# Fitting a nanobody to a MerR-type helix-turn-helix protein

This site on an HTH MerR-type domain-containing protein poses a mixed chemical problem. Its largely helical surface sets leucine, alanine and phenylalanine beside glutamines, aspartates and arginines. A binder has to cover the greasy parts while giving partners to any polar groups it takes out of water.

Target sequence: MTKQQFLTNAGVEVQTLEFWIEQQWLIPEQTATDMNFSDTDVARAHLIRDLKGDLGVNDEGIDVILHLVDQLHGLRRAFEQLQDDLQRPPSR

Starting nanobody (VHH, 116 residues): EVQLVESGGGLVQPGRSLTLSCAASGFPISRYLMGWYRQAPGKQRELVAAITPLGTLYADSVKGRFTISRDNAKNSIYLQMNSLRPEDTALYYCAAARGYSPKIYWGQGTQVTVSS

Modelled complex:
């Protein structure tokens, strides 16, 4: 989706989006001329808003939380890849 | 710009050791899932090892023989490969990903050949 579609769907102002990108809290796919946003970017935006609004987490805490969540998802994806590899012939 | 550069591959005899290196630029490796993949001729690319601050994972075929490590000061990861077998012959790739994003960044690969 485009930047404008993302701002509308996520309920985020442009200045907020620019801050989140600068902090690397959100990393949209960058093309030579534009940014592409995905449904995972929308879900990420909702998480950041929930942390700030519902839980009252400050910016430093949000950075730590997002870092840990990313590492957890990365390990889970790697574990799923290893499971898929074991189920293909030849196995071990 | 994100770049991954592998080095350290070569031809070695079975039972010997090699250390692969991957130098990353354009991002801090401490914020990424880093890993080593390999692809043998005629086979699909497979995960060998992955590392984050939270832990490491290994394919069963290399567990106990290979060790992945990280040096944040050099922005690099390494793969120590001990007790090499002919089955370990492959093109080895360094990879980097952020956990929530499906994007995977790949190096060009370094060839490891284990043969008499």
């Amino acid at each position: 989706m485009t930047k404008q579609q993302f701002l509308t769907n996520a309920g985020v102002e442009v200045q907020t989006l620019e801050f989140w990108i600068e902090q690397q809290w959100l990393i949209p796919e960058q093309t030579a001329t534009d940014m592409n946003f995905s449904d995972t970017d929308v879900a990420r935006a909702h998480l950041i808003r929930d942390l700030k609004g519902d839980l009252g987490v400050n910016d430093e805490g949000i950075d730590v939380i997002l870092h840990l969540v990313d590492q957890l998802h990365g390990l889970r994806r790697a574990f799923e890849q290893l499971q898929d590899d074991l189920q293909r012939p030849p196995s071990r | 710009e994100v770049q991954l550069v592998e080095s350290g591959g070569g031809l070695v005899q079975p039972g010997r050791s090699l250390t692969l290196s991957c130098a990353a630029s354009g991002f801090p490796i401490s914020r990424y899932l880093m890993g080593w993949y390999r692809q043998a001729p005629g086979k699909q690319r497979e995960l060998v090892a992955a590392i984050t601050p939270l832990g490491t994972l290994y394919a069963d075929s290399v567990k106990g023989r290979f060790t992945i490590s990280r040096d944040n000061a050099k922005n690099s990861i390494y793969l120590q490969m001990n007790s090499l077998r002919p089955e370990d012959t492959a093109l080895y790739y360094c990879a980097a990903a952020r956990g929530y994003s499906p994007k995977i960044y790949w190096g060009q690969g370094t060839q490891v050949t284990v043969s008499s």

All structures and changes in binding below were predicted computationally, and none was confirmed by measurement. Numbering runs sequentially along each chain and follows no antibody scheme. Mutations were always in the nanobody, and each design was built on and compared with the template, meaning the best design up to that point.

## 1. Thr52→Trp/Leu54→Thr

The predicted affinity of Thr52→Trp/Leu54→Thr sank below that of the starting template. In CDR2, Thr52 had rested against target Leu75, and Leu54 against target Gln71, Leu72 and Leu75. The mutant could not be placed reliably, so crowding by tryptophan and loss of leucine's hydrophobic surface are only plausible explanations.

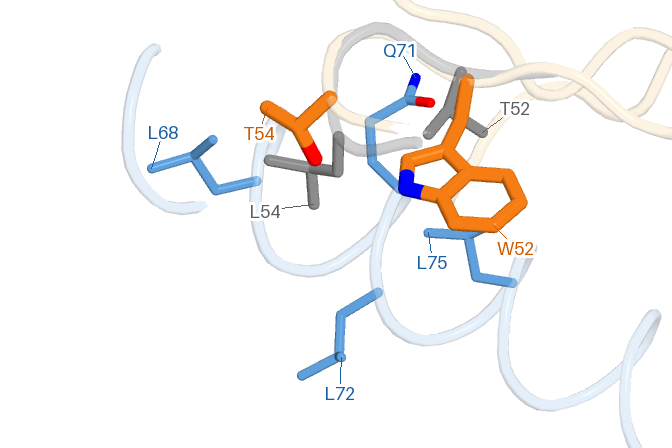
Leu54→Thr and Thr52→Trp laid onto the template's pose, with old side chains gray, new ones orange, and target Leu68, Gln71, Leu72 and Leu75 blue. The close-ups each come from a single predicted structure, whose polar contacts are dashed; only those that persist from model to model count as bonds in the text.

## 2. Ser30→Gln/Tyr32→Asn/Thr52→His/Ala59→Val

For Ser30→Gln/Tyr32→Asn/Thr52→His/Ala59→Val, the prediction was weakened binding. Of the replaced residues, only Thr52 had a firm contact, with target Leu75. Ser30 and Ala59 merely grazed the target, and Tyr32 had no consistent partner. No dependable model of the complex emerged, and the loss cannot be assigned to any one mutation.

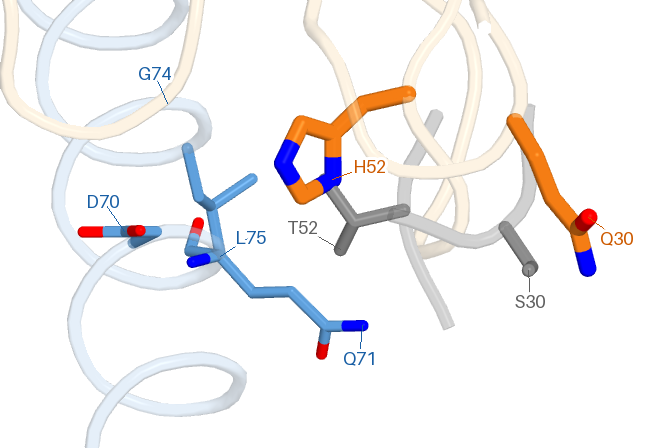
Thr52→His and Ser30→Gln with target Asp70, Gln71, Gly74 and Leu75.

## 3. Thr52→Asn/Tyr100→His

As far as predicted binding went, Thr52→Asn/Tyr100→His was neutral, and the template stayed. In CDR3, Tyr100 had lain against target Thr40 and Arg44 while hydrogen bonding to Asp41 and the Ile27 backbone. His100 touched target Ile27 and Arg44 without those bonds, and framework Leu47 lost its backbone bond to target Asp85. Meanwhile, Asn52 kept contact with target Leu75 and added a hydrogen bond to the Gln71 backbone, so a gain may have cancelled a loss.

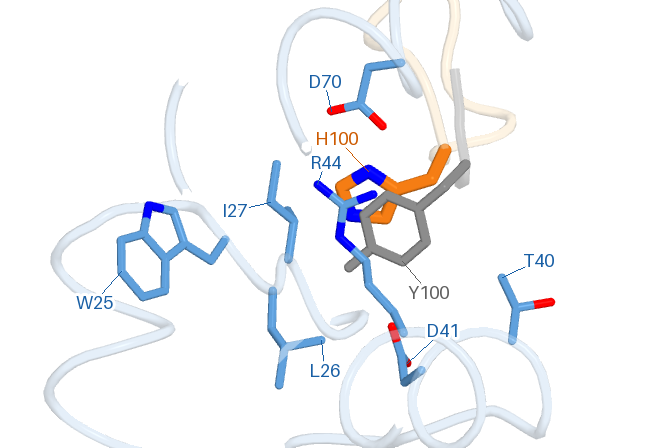
Tyr100→His among target Ile27, Thr40, Asp41 and Arg44.

## 4. Tyr100→His

The computed effect of Tyr100→His alone was a reduction in binding. The mutant's pose was uncertain, but the shorter histidine probably could not reach tyrosine's hydrogen-bond partners. Since design 3 differed only by Asn52, the comparison suggests that the asparagine had compensated there.

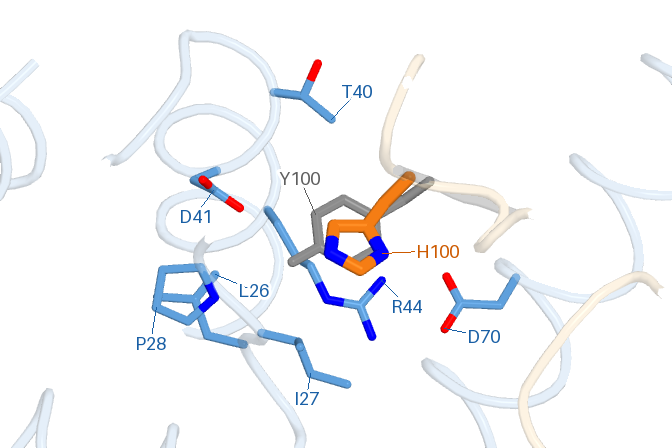
Tyr100→His with target Ile27, Pro28, Thr40, Asp41 and Arg44.

## 5. Leu57→Ile/Tyr100→Gly/Ser101→Gly/Pro102→Asn

The modelled affinity of Leu57→Ile/Tyr100→Gly/Ser101→Gly/Pro102→Asn fell below the template's. Leu57 had covered target Ala78 and Phe79, while Ser101 made a backbone hydrogen bond to target Arg77, which Pro102 brushed. Removing the tyrosine ring and the proline while adding glycines could have cost both contact surface and CDR3 rigidity, although there was no trustworthy pose to check this against.

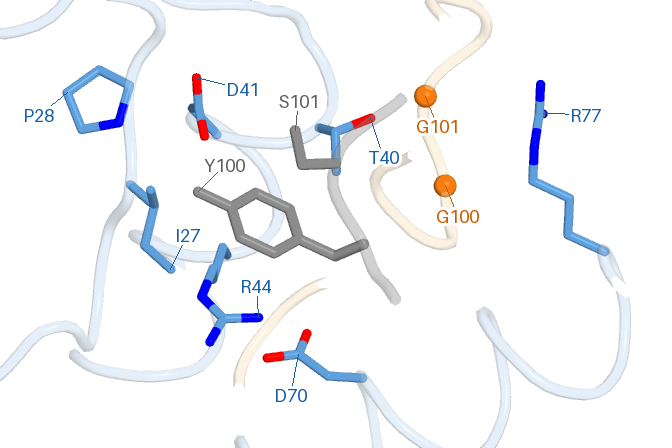
Tyr100→Gly and Ser101→Gly with target Ile27, Asp41, Arg44 and Arg77.

## 6. Ala97→Asp/Ser101→Thr

For Ala97→Asp/Ser101→Thr, the prediction was greatly improved binding, and this design became the template. Ala97 had made no lasting contact, whereas Asp97 lay against target Arg77 and formed a salt bridge with it. Thr101 kept the backbone bond to that arginine and, with a methyl group that serine lacks, also reached target Ile27.

Nearby, binder Leu33 gained contact with target Leu75, and Tyr100 with target Leu26 and Ile27. Charge pairing and snugger packing probably both helped, but this design alone could not separate them.

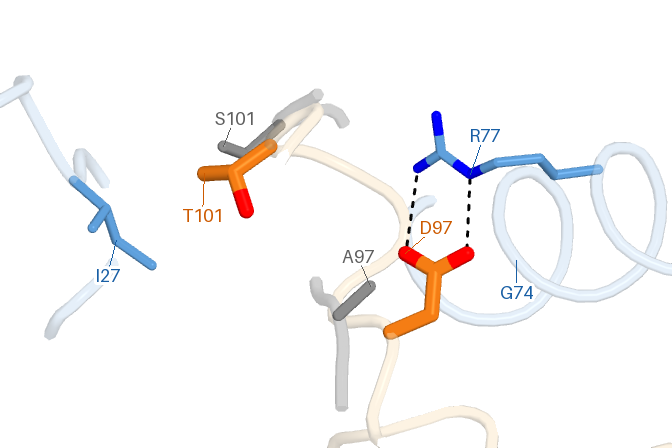
Ser101→Thr and Ala97→Asp with target Ile27, Gly74 and Arg77.

## 7. Leu57→Ile

In terms of predicted binding, Leu57→Ile was neutral, and it was not kept. Isoleucine still met target Leu75, Phe79 and Leu82 but no longer Ala78. Binder Arg31 also lost its packing against target His67, as did Leu54 against target Leu72. The hydrophobic patch apparently tolerated different branching in a side chain of the same size.

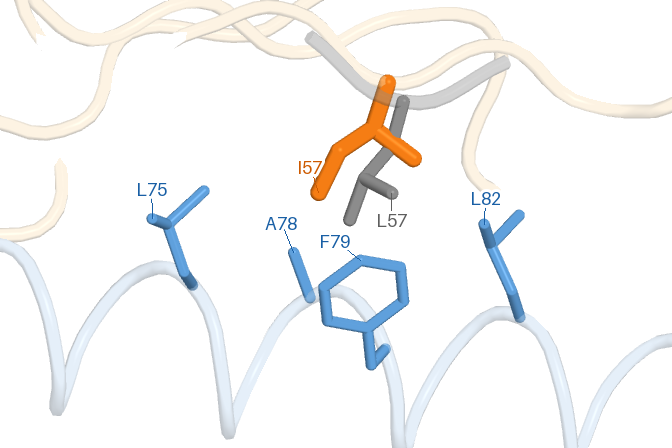
Leu57→Ile with target Leu75, Ala78, Phe79 and Leu82.

## 8. Pro28→Thr/Thr52→Asn/Asp97→Ala/Tyr100→His

Judged against the template, Pro28→Thr/Thr52→Asn/Asp97→Ala/Tyr100→His reduced computed binding. Ala97 gave up the salt bridge to target Arg77, and His100 lost the hydrogen bond to target Asp41 while finding one to Asp70. Asn52 again bonded to the target's Gln71 backbone, apparently without covering those losses. Binder position 28 had no stable contact before or after.

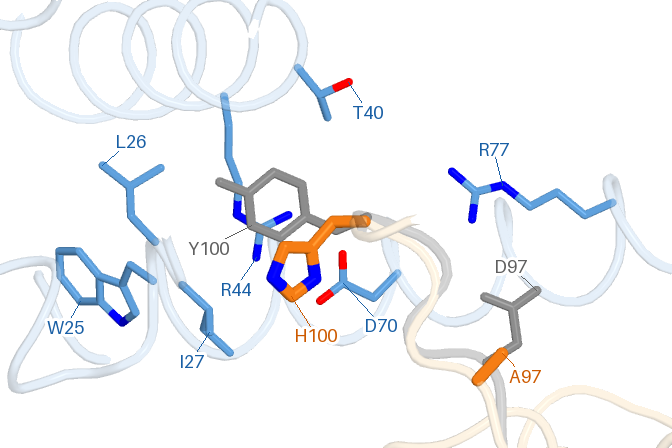
Tyr100→His and Asp97→Ala with target Ile27, Arg44, Asp70 and Arg77.

## 9. Asp97→Ala/Tyr100→His

The expected affinity of Asp97→Ala/Tyr100→His dropped far below the template's. The mutations removed both the carboxylate paired with target Arg77 and the tyrosine bonded to target Asp41, and no reliable complex was obtained. Design 8 had suffered less with the same pair, which again hints at support from Asn52, although Thr28 was present too.

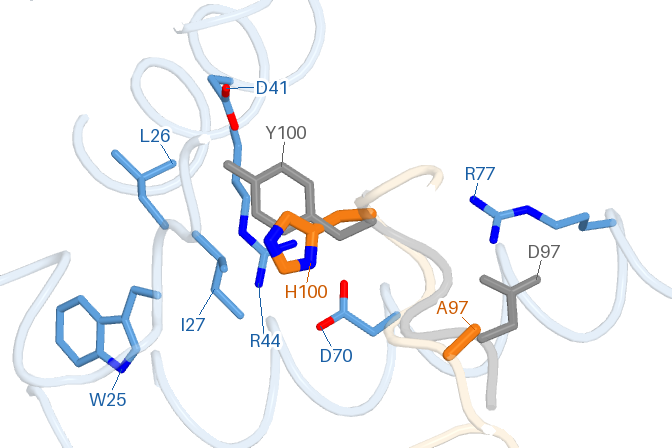
Tyr100→His and Asp97→Ala with target Ile27, Asp41, Arg44 and Arg77.

## 10. Arg98→Lys/Gly99→Gln

For Arg98→Lys/Gly99→Gln, the prediction was much weaker binding. Arg98 had formed a salt bridge with target Asp70, bonded to the Gln24 backbone and leaned on Ile27, despite the nearby positive charge of target Arg44. Gly99 had made a backbone bond to target Arg77.

Lysine keeps the charge but lacks arginine's broad hydrogen-bonding group, and glutamine may not fit where glycine did. Either could have mattered, but the mutant's placement was too uncertain to tell.

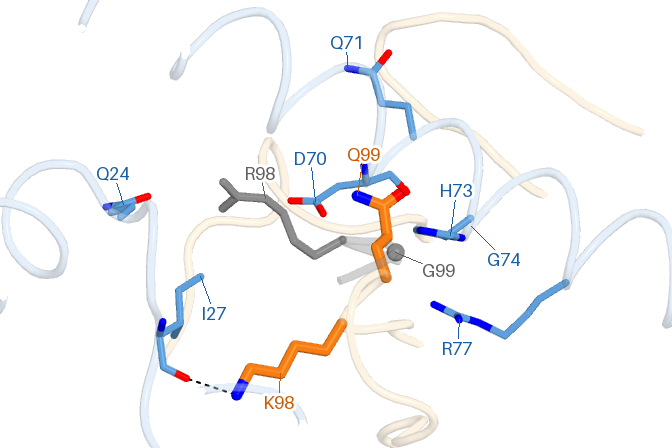
Gly99→Gln and Arg98→Lys with target Gln24, Ile27, Asp70, His73 and Arg77.

## 11. Tyr100→His

On the template carrying Asp97 and Thr101, Tyr100→His was detrimental to predicted binding. Histidine stayed against target Ile27, Arg44 and Asp70 and bonded to Asp70, but lost Leu26, Thr40 and the bond to Asp41. The smaller ring seemed to fill this site less completely. The penalty was milder than in design 9, which indicates that Asp97 was worth more than alanine, at least alongside His100.

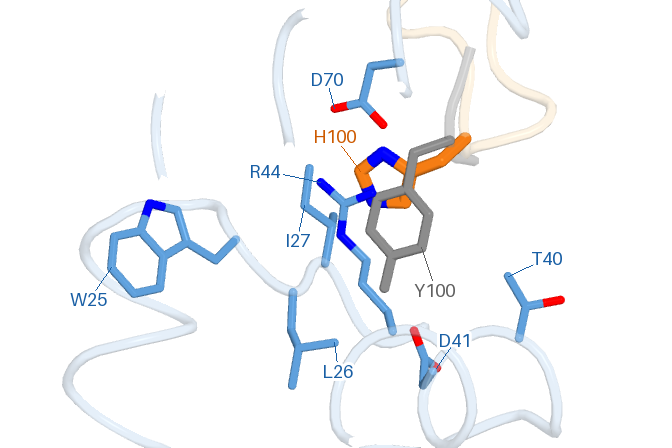
Tyr100→His with target Leu26, Ile27, Thr40, Asp41, Arg44 and Asp70.

## 12. Thr52→Asn/Pro53→Asp/Asp97→Asn/Tyr100→His

The computed effect of Thr52→Asn/Pro53→Asp/Asp97→Asn/Tyr100→His was an improvement in binding, and all four mutations entered the template. Asn52 bonded to the target's Gln71 backbone. Where Pro53 had simply touched Gln71, Asp53 added a backbone hydrogen bond to it and also bonded to target His67. Unlike proline, aspartate has a backbone NH to donate. Binder Arg31 gained a backbone bond to Gln71 as well, and Pro102 settled against target Arg77.

In contrast, Asn97 lost the salt bridge, and His100 retained only target Ile27. The polar network around target Gln71 probably outweighed these losses, though no single mutation can take the credit.

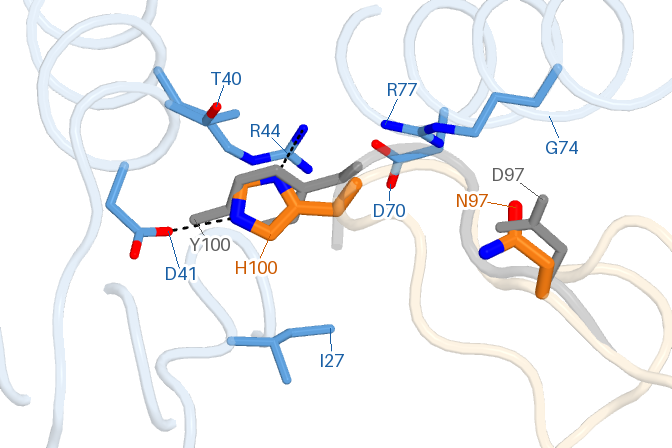
Tyr100→His and Asp97→Asn with target Ile27, Asp41, Arg44, Gly74 and Arg77.

## 13. Arg31→Trp/Asn52→Ser/Gly99→Asn/Lys103→Arg

The predicted affinity of Arg31→Trp/Asn52→Ser/Gly99→Asn/Lys103→Arg sank far below the new template's. Trp31 touched target Gln24 but gave up arginine's salt bridge to Asp63 and hydrogen bond to His67. Ser52 and Asn99 still bonded to target Gln71 and Arg77, respectively, and Arg103 had no steady partner. Binder contacts with target Leu82, Asp85 and Arg88 also thinned. The lost charge pair is a reasonable suspect, but it was not tested alone.

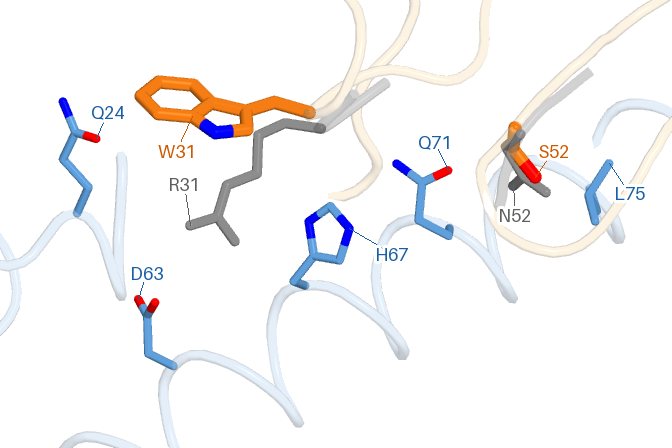
Arg31→Trp and Asn52→Ser with target Gln24, Asp63, His67 and Gln71.

## 14. Tyr32→Arg

For Tyr32→Arg, the prediction was sharply weakened binding. Both side chains only skimmed the target, so their direct contacts do not explain the size of the drop. However, binder Arg31 lost its backbone bond to target Gln71, and Arg98 lost its bond to the target's Gln24 backbone. Tyrosine may have braced these loops, or another positive charge may have disturbed their arginines.

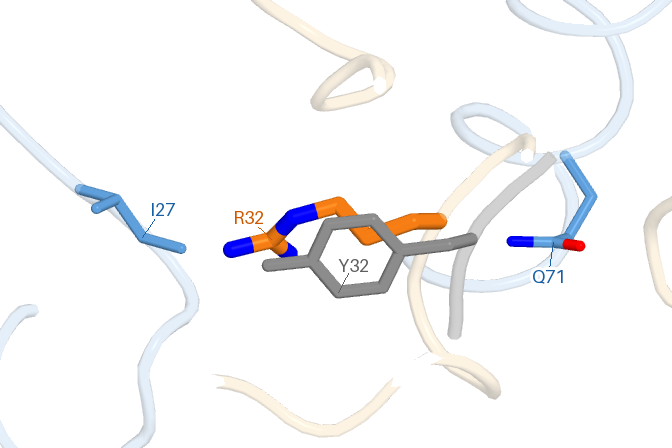
Tyr32→Arg with target Ile27 and Gln71.

## 15. Asn52→Pro

As far as modelled binding went, Asn52→Pro was detrimental. Proline, which cannot donate a hydrogen bond, lost the link to the target's Gln71 backbone. Binder Arg31 also lost its bonds to target His67 and Gln71, and Leu54 came away from Gln71. This suggests that the change disturbed the surrounding network as well.

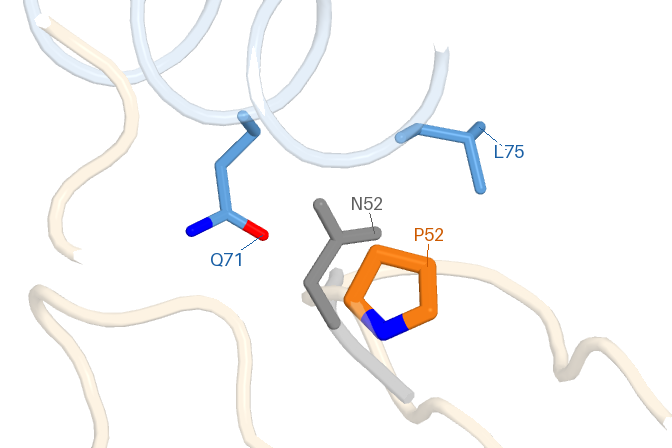
Asn52→Pro with target Gln71 and Leu75.

## 16. His100→Tyr

Judged against the template, His100→Tyr improved predicted binding, and it was carried forward. Histidine had touched only target Ile27. Tyrosine recovered the hydrogen bonds to target Asp41 and the Ile27 backbone and nestled against Thr40, Arg44 and Asp70, although binder Pro102 slipped off target Arg77. The longer, hydroxyl-tipped side chain seemed to span the site better, implying that design 12 had advanced in spite of its histidine.

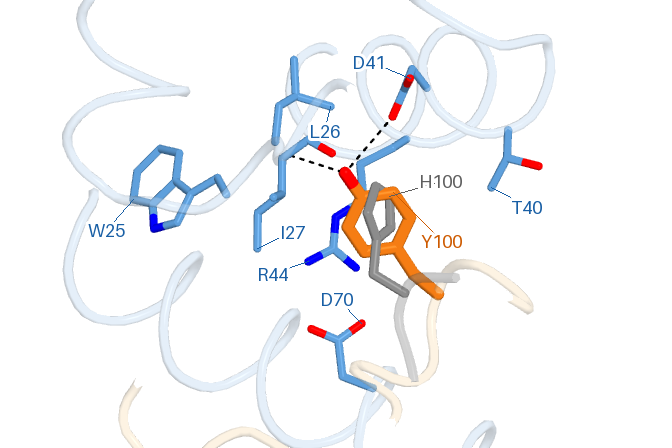
His100→Tyr with target Ile27, Thr40, Asp41, Arg44 and Asp70.

## 17. Tyr32→Leu/Leu33→Phe/Tyr100→Gly/Lys103→Arg

The computed affinity of Tyr32→Leu/Leu33→Phe/Tyr100→Gly/Lys103→Arg fell far below the template's. Gly100 offered only a backbone bond to target Asp70 in place of tyrosine's contacts, and binder Arg31 lost its bonds to target His67 and Gln71. Phe33 gained target Ala78, while Leu32 and Arg103 made little or no contact. Emptying the tyrosine site probably contributed, as may have replacing Tyr32.

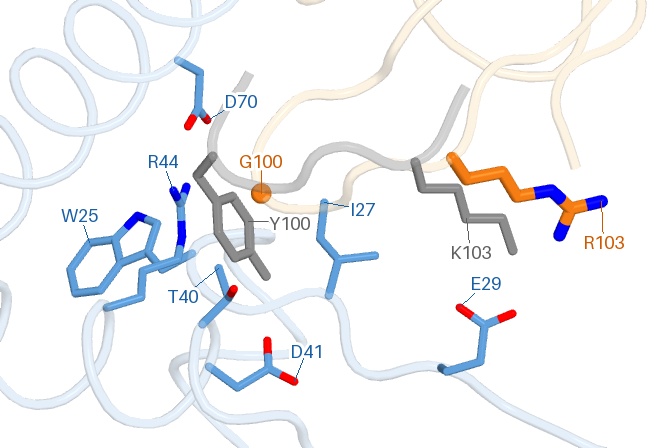
Tyr100→Gly and Lys103→Arg with target Ile27, Glu29, Asp41, Arg44 and Asp70.

## 18. Leu57→Trp/Asn97→His

For Leu57→Trp/Asn97→His, the prediction was far weaker binding. Leu57 had spanned target Leu75, Ala78, Phe79 and Leu82, but the larger tryptophan met only Leu75. His97 lost the hydrogen bond that Asn97 made to target Arg77 in this template. In the framework, Gln44 let go of target Arg88, and Leu47 of target Gln81. Extra bulk may have lifted this side of the nanobody, though the two mutations were not separated.

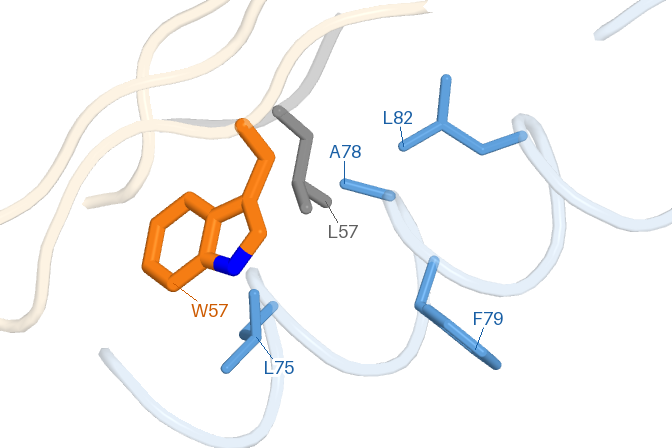
Leu57→Trp with target Leu75, Ala78, Phe79 and Leu82.

## The best design and what the target wants

Design 16 was the best overall, with a confidently modelled interface and far better predicted binding than the start. Its net mutations were Thr52→Asn/Pro53→Asp/Ala97→Asn/Ser101→Thr.

Final sequence: EVQLVESGGGLVQPGRSLTLSCAASGFPISRYLMGWYRQAPGKQRELVAAINDLGTLYADSVKGRFTISRDNAKNSIYLQMNSLRPEDTALYYCAANRGYTPKIYWGQGTQVTVSS

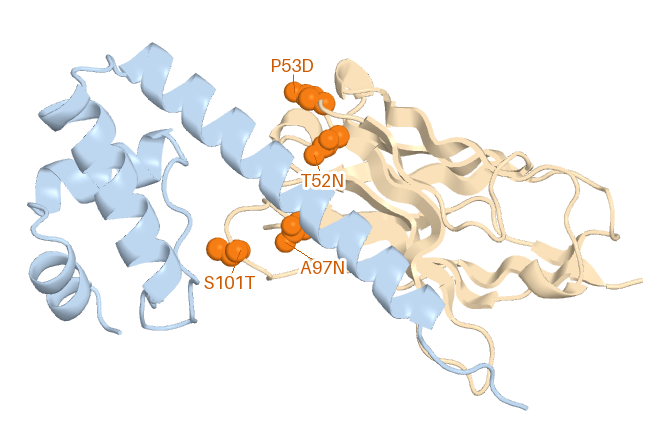
The whole final complex, with the target pale blue, the nanobody pale orange and the side chains that differ from the start as orange spheres.

In CDR3, the predictions favored tyrosine at 100, lying against target Thr40 and Arg44 and bonding to Asp41. They also favored surrounding target Arg77 with an acceptor at binder position 97 (aspartate or asparagine) and the backbones of Gly99 and Thr101. Binder Arg98 and Arg31 supplied salt bridges to target Asp70 and Asp63, respectively, although neither was mutated alone.

In CDR2, the favored combination was Asn52 and Asp53, small polar residues serving target Gln71 and His67. The target's hydrophobic stretch from Leu72 to Leu82 was covered by binder leucines 33, 47, 54 and 57, with isoleucine tolerated at 57.

The predictions argued most directly against histidine at binder position 100, proline at 52 and arginine at 32. With less certainty, because the mutations came in groups, they also disfavored glycine at 100, alanine or histidine at 97, bulky rings at 52 or 57, and replacing Arg31, Arg98 or Gly99.